Biochemist: How does a nanobody grip a surface where exposed leucines lie among glutamines, lysines and glutamates? It has to cover the hydrocarbon while satisfying the polar groups around it. The target is a lipoyl-binding domain-containing protein from Bacillales.

Target sequence: MFEEMITSPYNGVIQQVLIKEKTRIYEWEPLFLIKSEAGELLSVKMGVSGEIQSLEVQEGDNVVPGMVLAYVKEELVVSACD

Starting nanobody: ELQLVESGGGLVQAGGSLTVSCAASGSIANIILMGWSRQAPGKERELVAEITINGRMKYADTVKGRFTISRDNAKNTLYLQMNSLKPEDTAMYYCAAFKDGGDGDKVNEYWGQGTQVTVSG

In silico complex, binder last:
């Protein structure tokens, strides 16, 4: 088990945080909603599953590409991708 | 097209309880999140509660312990149970739904017309 960073791919404002610390996330589940400067609402997703360890942002925070939003302890997928 | 219709608002005495409902109809596929927001006269709209497709719930600090959000997936209906109501809870309560647009990461917002909750006392 190792820790991954969930980072923003977008410049904008965190509109909603869809996850909580110490809860499980699943592959490709929406994690954050970001309102871009152009007014579009964009979701942040990751192709990993695991448990959220910490949230680094809150709703209303400005974000830029590469900014860390949260840390997740990734669960290794060893069952082989069925 | 996704339509949201709120109901159940009304006048209630302080300390009382009320349940508001939001029926979703039309294009209900790919909803990732639903929630309740409220707007009191002269104030900005604020988030009250939300629930994700995976069942995770979030509440504003001002309503934690008093309000409960829930969703009936079979009826496509969102509920907000409001207990221990205070005059400060007086507002128009709006239902919202957020859908994955099916095109990259874009998400579309949908809002209902609102239902008035008035708490006297």
């Amino acid at each position: 088990m190792f820790e991954e960073m969930i980072t923003s791919p977008y410049n904008g404002v965190i509109q909603q945080v869809l996850i909580k610390e110490k809860t499980r996330i699943y592959e490709w589940e929406p994690l954050f909603l970001i309102k871009s400067e152009a007014g579009e609402l964009l979701s942040v997703k990751m192709g990993v599953s695991g448990e959220i360890q910490s949230l680094e942002v809150q709703e209303g925070d400005n974000v830029v590409p590469g900014m860390v939003l949260a840390y997740v302890k990734e669960e290794l997928v060893v069952s082989a991708c069925d | 097209e996704l339509q949201l219709v709120e109901s159940g608002g009304g006048l209630v005495q302080a300390g009382g309880s009320l349940t508001v409902s939001c029926a979703a109809s039309g294009s209900i596929a790919n909803i990732i999140l639903m929630g309740w927001s409220r707007q009191a006269p002269g104030k900005e709209r604020e988030l009250v509660a939300e629930i994700t497709i995976n069942g995770r719930m979030k509440y504003a600090d001002t309503v934690k312990g008093r309000f409960t959000i829930s969703r009936d997936n079979a009826k496509n209906t969102l509920y907000l149970q409001m207990n221990s109501l205070k005059p400060e809870d007086t507002a128009m309560y709006y239902c919202a739904a957020f859908k994955d647009g099916g095109d990259g990461d874009k998400v579309n917002e949908y809002w209902g017309q609102g239902t008035q909750v008035t708490v006297s006392g």

Structural biologist: Every structure and binding outcome here is a prediction, with no measurement behind it. Numbering is sequential along each chain, not an antibody scheme. Mutations are always in the binder, and each candidate is built on and compared with the best design so far, the reference.

Biochemist: Would you expect T52R/R56S/V107A to help engagement?

Structural biologist: No, it should hinder it greatly. In the reference, binder T52 rests on target L18, binder R56 pairs with target E29, and binder V107 lies against target L41, backbone bonded to backbone. The candidate has no reliable pose, so the blame cannot be divided.

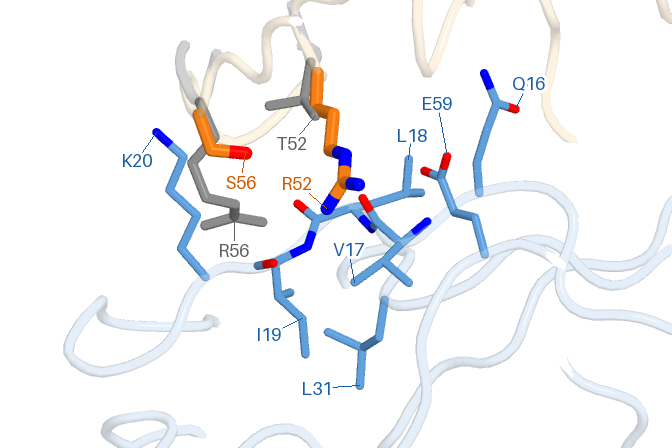
R56S and T52R laid onto the reference pose near target L18, I19 and K20, with old side chains gray, new ones orange and target residues blue. Throughout, dashed lines are the polar contacts of just the one model drawn; some don't hold up in repeat predictions, and the text doesn't count them.

Biochemist: How does I31L/K106R fare?

Structural biologist: It is predicted to fare better and becomes the reference. In CDR3, K106 only grazed the target, whereas arginine forms a salt bridge with target E40. That may help, though I31L, without steady contact, comes with it. Elsewhere, binder L33 gains contact with target Q16 as binder E50 loses its hydrogen bond there.

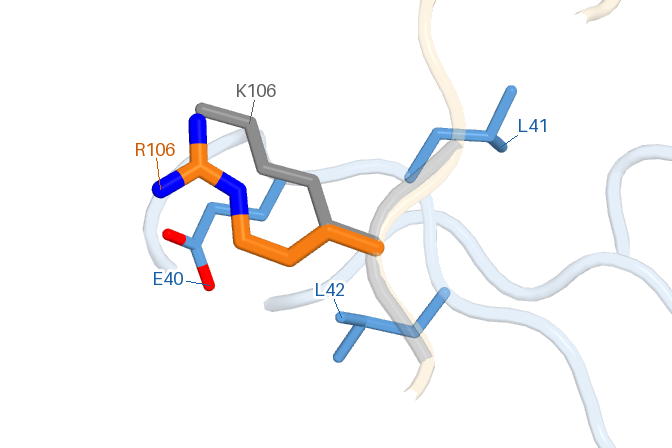
K106R beside target E40, L41 and L42.

Biochemist: Does I32F/F98W bind more tightly or more loosely?

Structural biologist: Neither; modelled binding is about the same, and the reference stays. Binder F32 keeps target P30 but gives up L18, while binder W98 trades target L41 for Q16. Binder E109 loses its salt bridge to target K35. The larger rings seem merely to redistribute contacts.

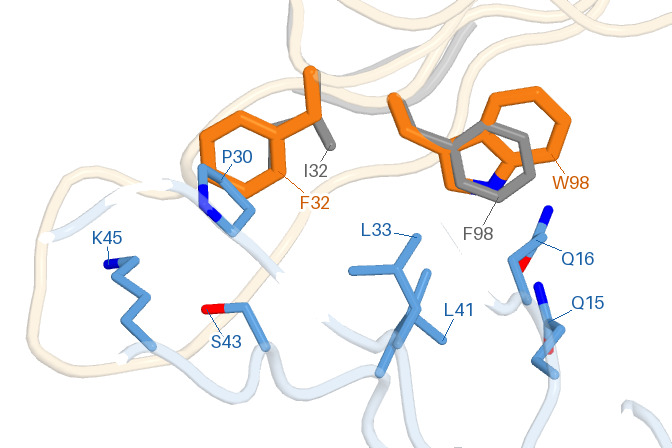
F98W and I32F with target Q16, P30, L33 and L41.

Biochemist: Should I prioritize G104T/V107K?

Structural biologist: No; predicted binding falls sharply, and no convincing pose emerges. Lysine would bring a charge to where valine covers target L41 and S43. Binder G104 hardly meets the target, but threonine there could restrict the CDR3 backbone.

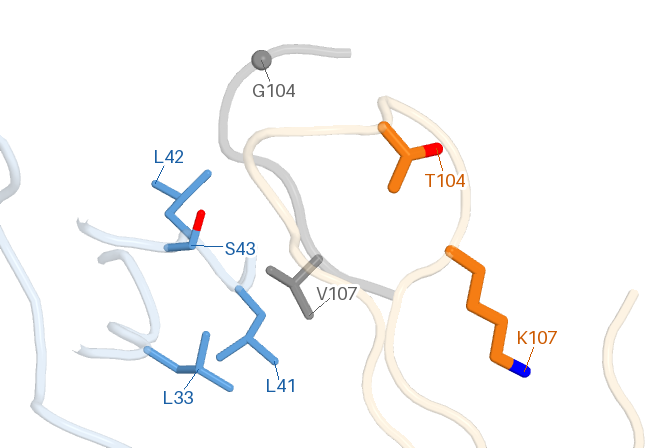
V107K and G104T laid onto the reference pose near target L41, L42 and S43.

Biochemist: Would I32F/N54G/G104P help?

Structural biologist: No, it should hinder engagement severely, leaving no dependable pose. Glycine removes the CDR2 amide that hydrogen-bonds to target E29, and proline constrains CDR3. I32F was tolerated alongside F98W, so I suspect the other two more.

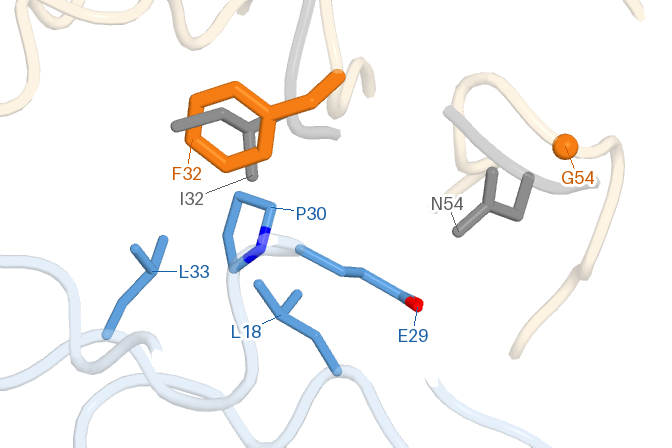
I32F and N54G near target L18, E29 and P30.

Biochemist: How does E50Y/F98T/E109V compare with the reference?

Structural biologist: Far worse in the prediction, with no settled placement. Removing binder E50 should ease repulsion from target E59. However, the candidate also gives up the F98 ring that covers target L33 and L41, and the E109 carboxylate that pairs with target K35.

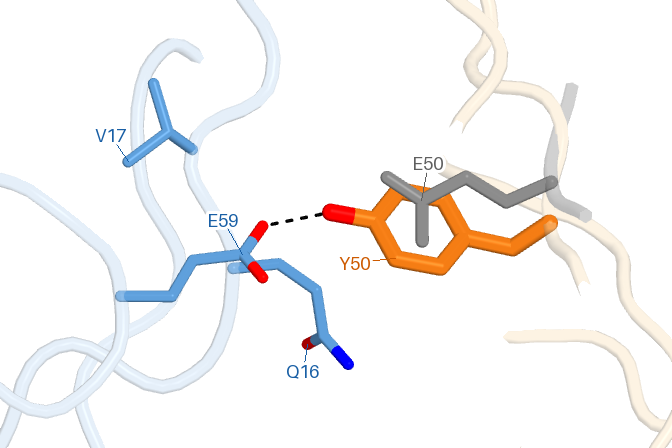
E50Y near target Q16, V17 and E59.

Biochemist: Is L33I/R56D tighter or looser?

Structural biologist: Looser, as modelled. Binder I33 keeps the leucine's partners. Binder R56 bonded to target E29 and the L18 backbone; aspartate pairs with target K20 instead, and binder N54 loses its bond to target E29. The new salt bridge seems a poor substitute for that network.

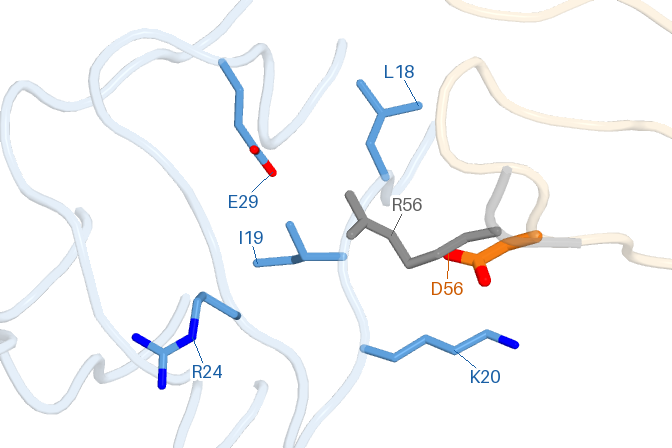
R56D among target L18, K20, R24 and E29.

Biochemist: Is T52V/V107L worth prioritizing?

Structural biologist: No; expected binding drops steeply, and the pose is unresolved. Binder T52 only brushes target L18, while binder V107 both packs against and backbone-bonds to target L41. Beta-branched valine favors an extended backbone, which leucine may support less well, although the lost T52 hydroxyl could also matter.

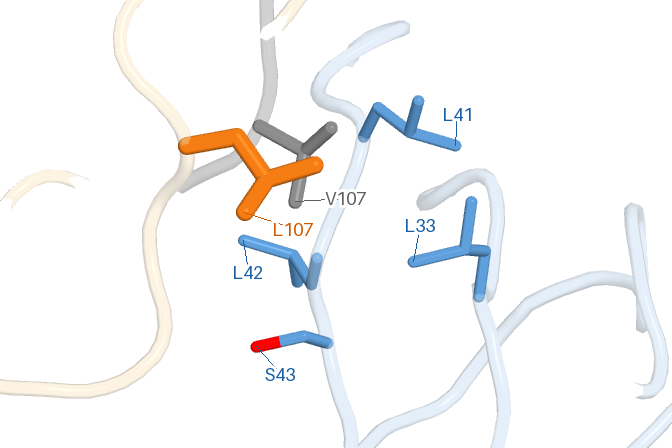
V107L beside target L33, L41 and S43.

Biochemist: Would you expect F98N/G101A to help?

Structural biologist: Yes, it should help, and both mutations carry forward. Binder N98 still touches target L33 but leaves L41, and binder A101 has no steady contact. Binder T52 settles onto target L18, while binder E109 loses its bridge to target K35. These contacts do not readily explain the gain.

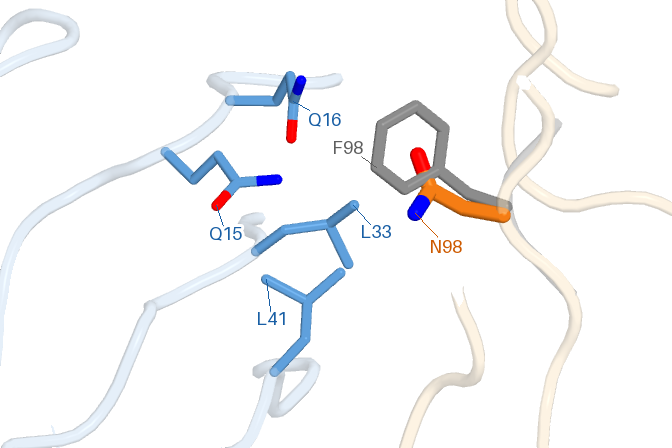
F98N with target Q15, Q16, L33 and L41.

Biochemist: How does I32M/E109L fare?

Structural biologist: Much worse by prediction, without a trustworthy pose. Binder I32 sits on target P30, and binder E109 now hydrogen-bonds to target Q15. Leucine cannot make that bond, and flexible methionine may fit the proline less snugly.

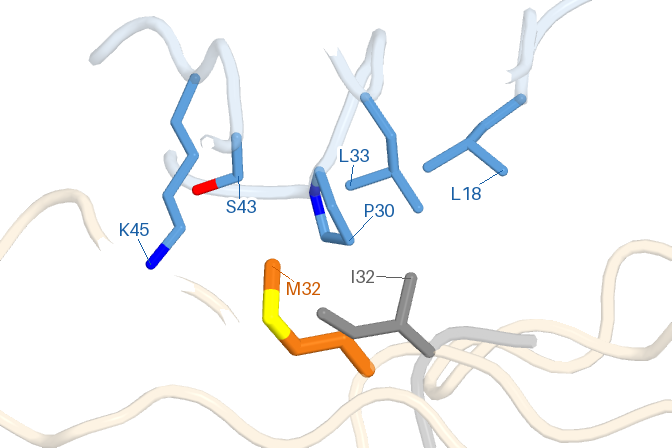
I32M near target L18, P30 and L33.

Biochemist: Does D100E/V107W tighten or loosen binding?

Structural biologist: It is predicted to loosen it greatly, with no clear docking arrangement. Glutamate keeps the charge that paired binder D100 with target K45, though with longer reach. Tryptophan is the more drastic change, and may crowd apart the backbone pairing at target L41.

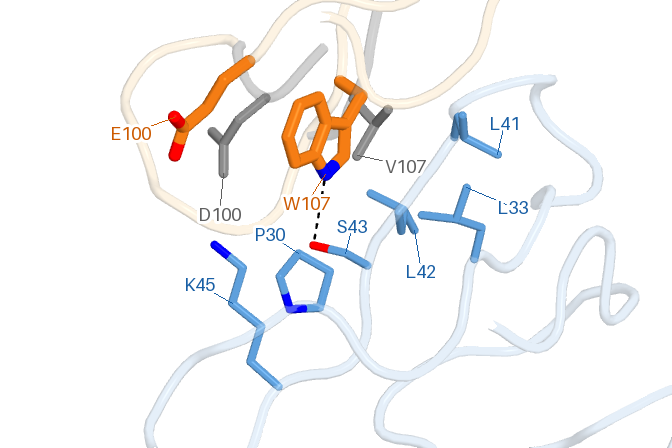
V107W and D100E near target L41, S43 and K45.

Biochemist: Should K99R/R106K be a priority?

Structural biologist: Not particularly; computed binding is about unchanged, so the reference stands. Binder position 99 has no steady contact either way. R106 only skims target E40 in this reference, and lysine now makes the salt bridge, so that pairing appears variable and not specific to arginine.

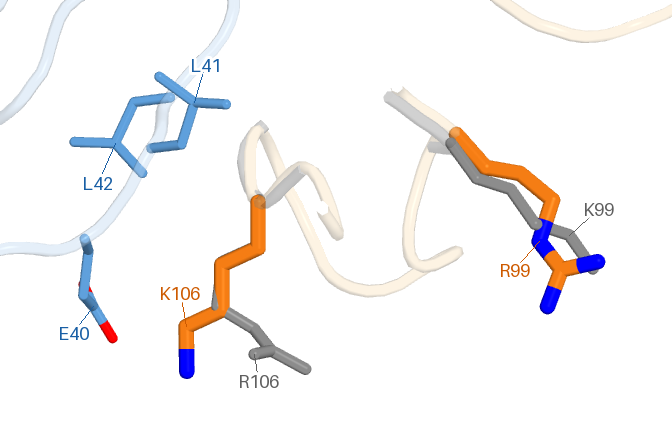
R106K and K99R with target E40, L41 and L42.

Biochemist: Would E50G/N98W/D100Y help engagement?

Structural biologist: Yes, it should, and this becomes the reference. Glycine removes an acid close to target E59. Binder W98 lies on target L33 and adds a hydrogen bond to target Q15. Y100 exchanges the bridge to target K45 for packing and hydrogen bonding at target S43. Binder I32, I53 and K58 gain contacts too. Aromatics with polar groups plausibly suit this mixed surface, but no single mutation can take the credit.

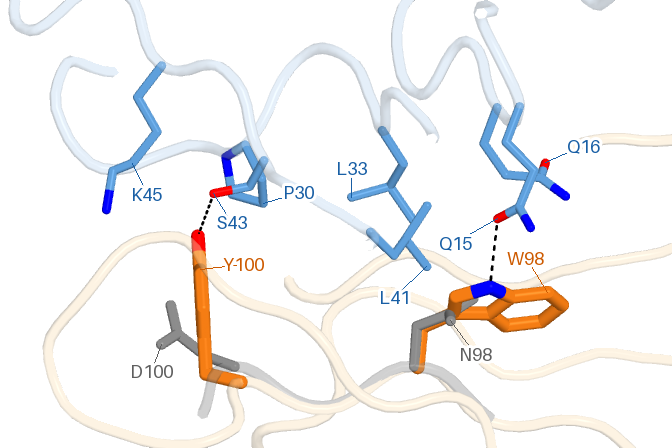
N98W and D100Y with target Q15, L33, S43 and K45.

Biochemist: How does L33F/D105Y compare?

Structural biologist: It is predicted to fare far worse. Binder Y105 keeps the backbone pairing with target S43 but loses aspartate's hydrogen bond to target Y10. Binder F33 still meets target Q16 and L18, yet binder T52 and R56 lose their hold on that leucine, perhaps displaced by the ring.

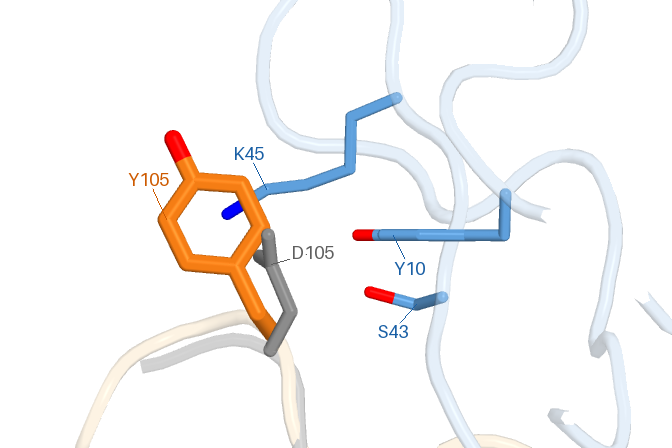
D105Y near target Y10, S43 and K45.

Biochemist: Does W98L/Y100R bind more tightly or more loosely?

Structural biologist: Far more loosely, in the model. Binder L98 touches target L41 in place of Q15 and L33. Binder R100 abandons target S43 and scarcely reaches target K45, a like charge. Binder I32, L33 and T52 also lose packing, suggesting that the aromatic pair helps seat the other loops.

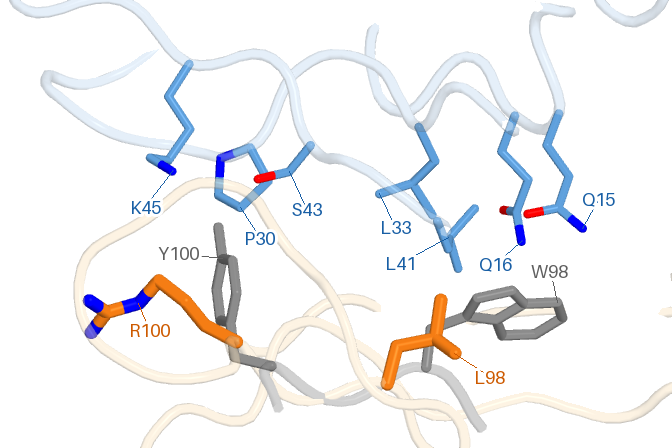
W98L and Y100R with target Q15, L33, L41, S43 and K45.

Biochemist: Should I prioritize T52I/N54W?

Structural biologist: No; predicted binding falls. Binder I52 still contacts target L18, and binder W54 still contacts target W28, but the hydrogen bond to target E29 disappears. Binder I32 and I53 lose some packing. Added bulk apparently does not make up for the polar contact.

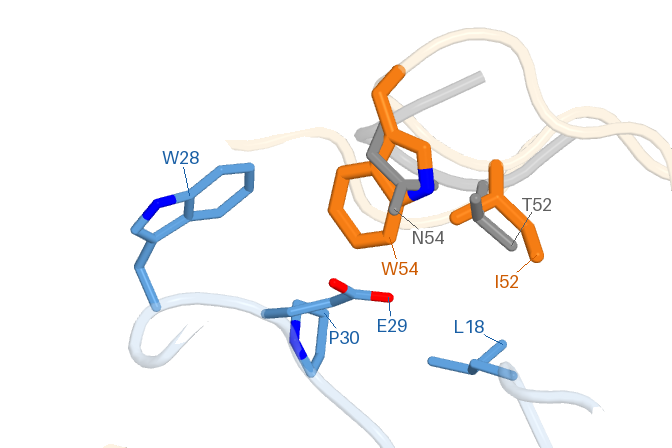
N54W and T52I near target L18, W28, E29 and P30.

Biochemist: Would you expect G102P/D103E/D105G to help?

Structural biologist: No, it should hinder engagement greatly, and the pose shifts. Binder positions 102 and 103 have no steady contact before or after. Binder G105 loses both the bond to target Y10 and the backbone pairing with target S43. Trading glycine for proline at one point and adding glycine at another may also reshape the loop.

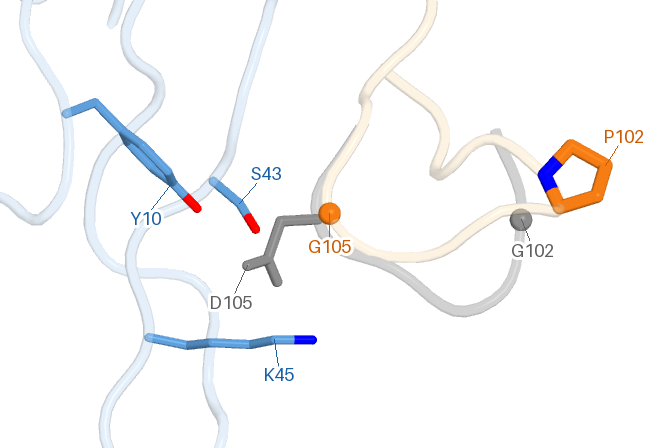
D105G and G102P with target Y10, S43 and K45.

Biochemist: Which design comes out best overall?

Structural biologist: The one carrying I31L/E50G/F98W/D100Y/G101A/K106R, predicted to bind far better than the start.

Its sequence: ELQLVESGGGLVQAGGSLTVSCAASGSIANLILMGWSRQAPGKERELVAGITINGRMKYADTVKGRFTISRDNAKNTLYLQMNSLKPEDTAMYYCAAWKYAGDGDRVNEYWGQGTQVTVSG

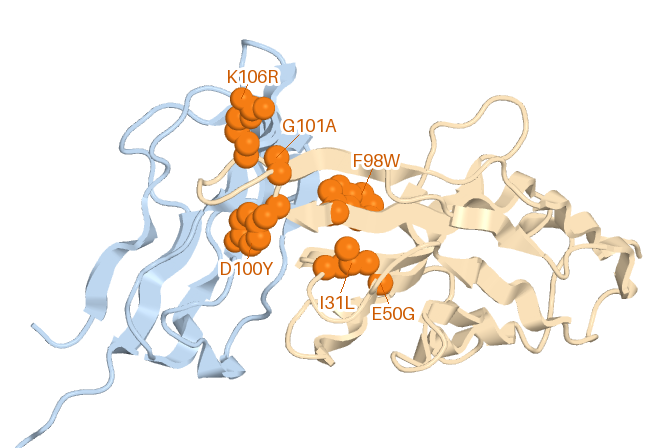
The whole final complex, target pale blue and binder pale orange, with side chains that differ from the start as orange spheres.

Biochemist: What does this target want from a binder?

Structural biologist: The predictions favor compact hydrophobic contacts bordered by matched polar groups, although the mutations came in groups, so each positional preference is an inference. In CDR1, aliphatic I32 and L33 cover target P30 and L18 respectively. In CDR2, the N54 amide and positive R56 meet target E29, and K58 pairs with target E59, with no acid at binder position 50.

In CDR3, they favor hydrogen-bonding aromatics, W98 at target Q15 and L33, and Y100 at target S43. Binder D105 and V107 pair their backbones with the target strand at S43 and L41, the aspartate also reaching target Y10. A basic residue at binder 106 suits target E40, and binder E109 suits target Q15 and K35.

They argue against an acid at binder 56, losing the polar groups at 54, 105 or 109, and adding proline to the CDR3 glycine stretch. They also argue against replacing V107: every candidate that does so, even with leucine, is predicted to bind far worse.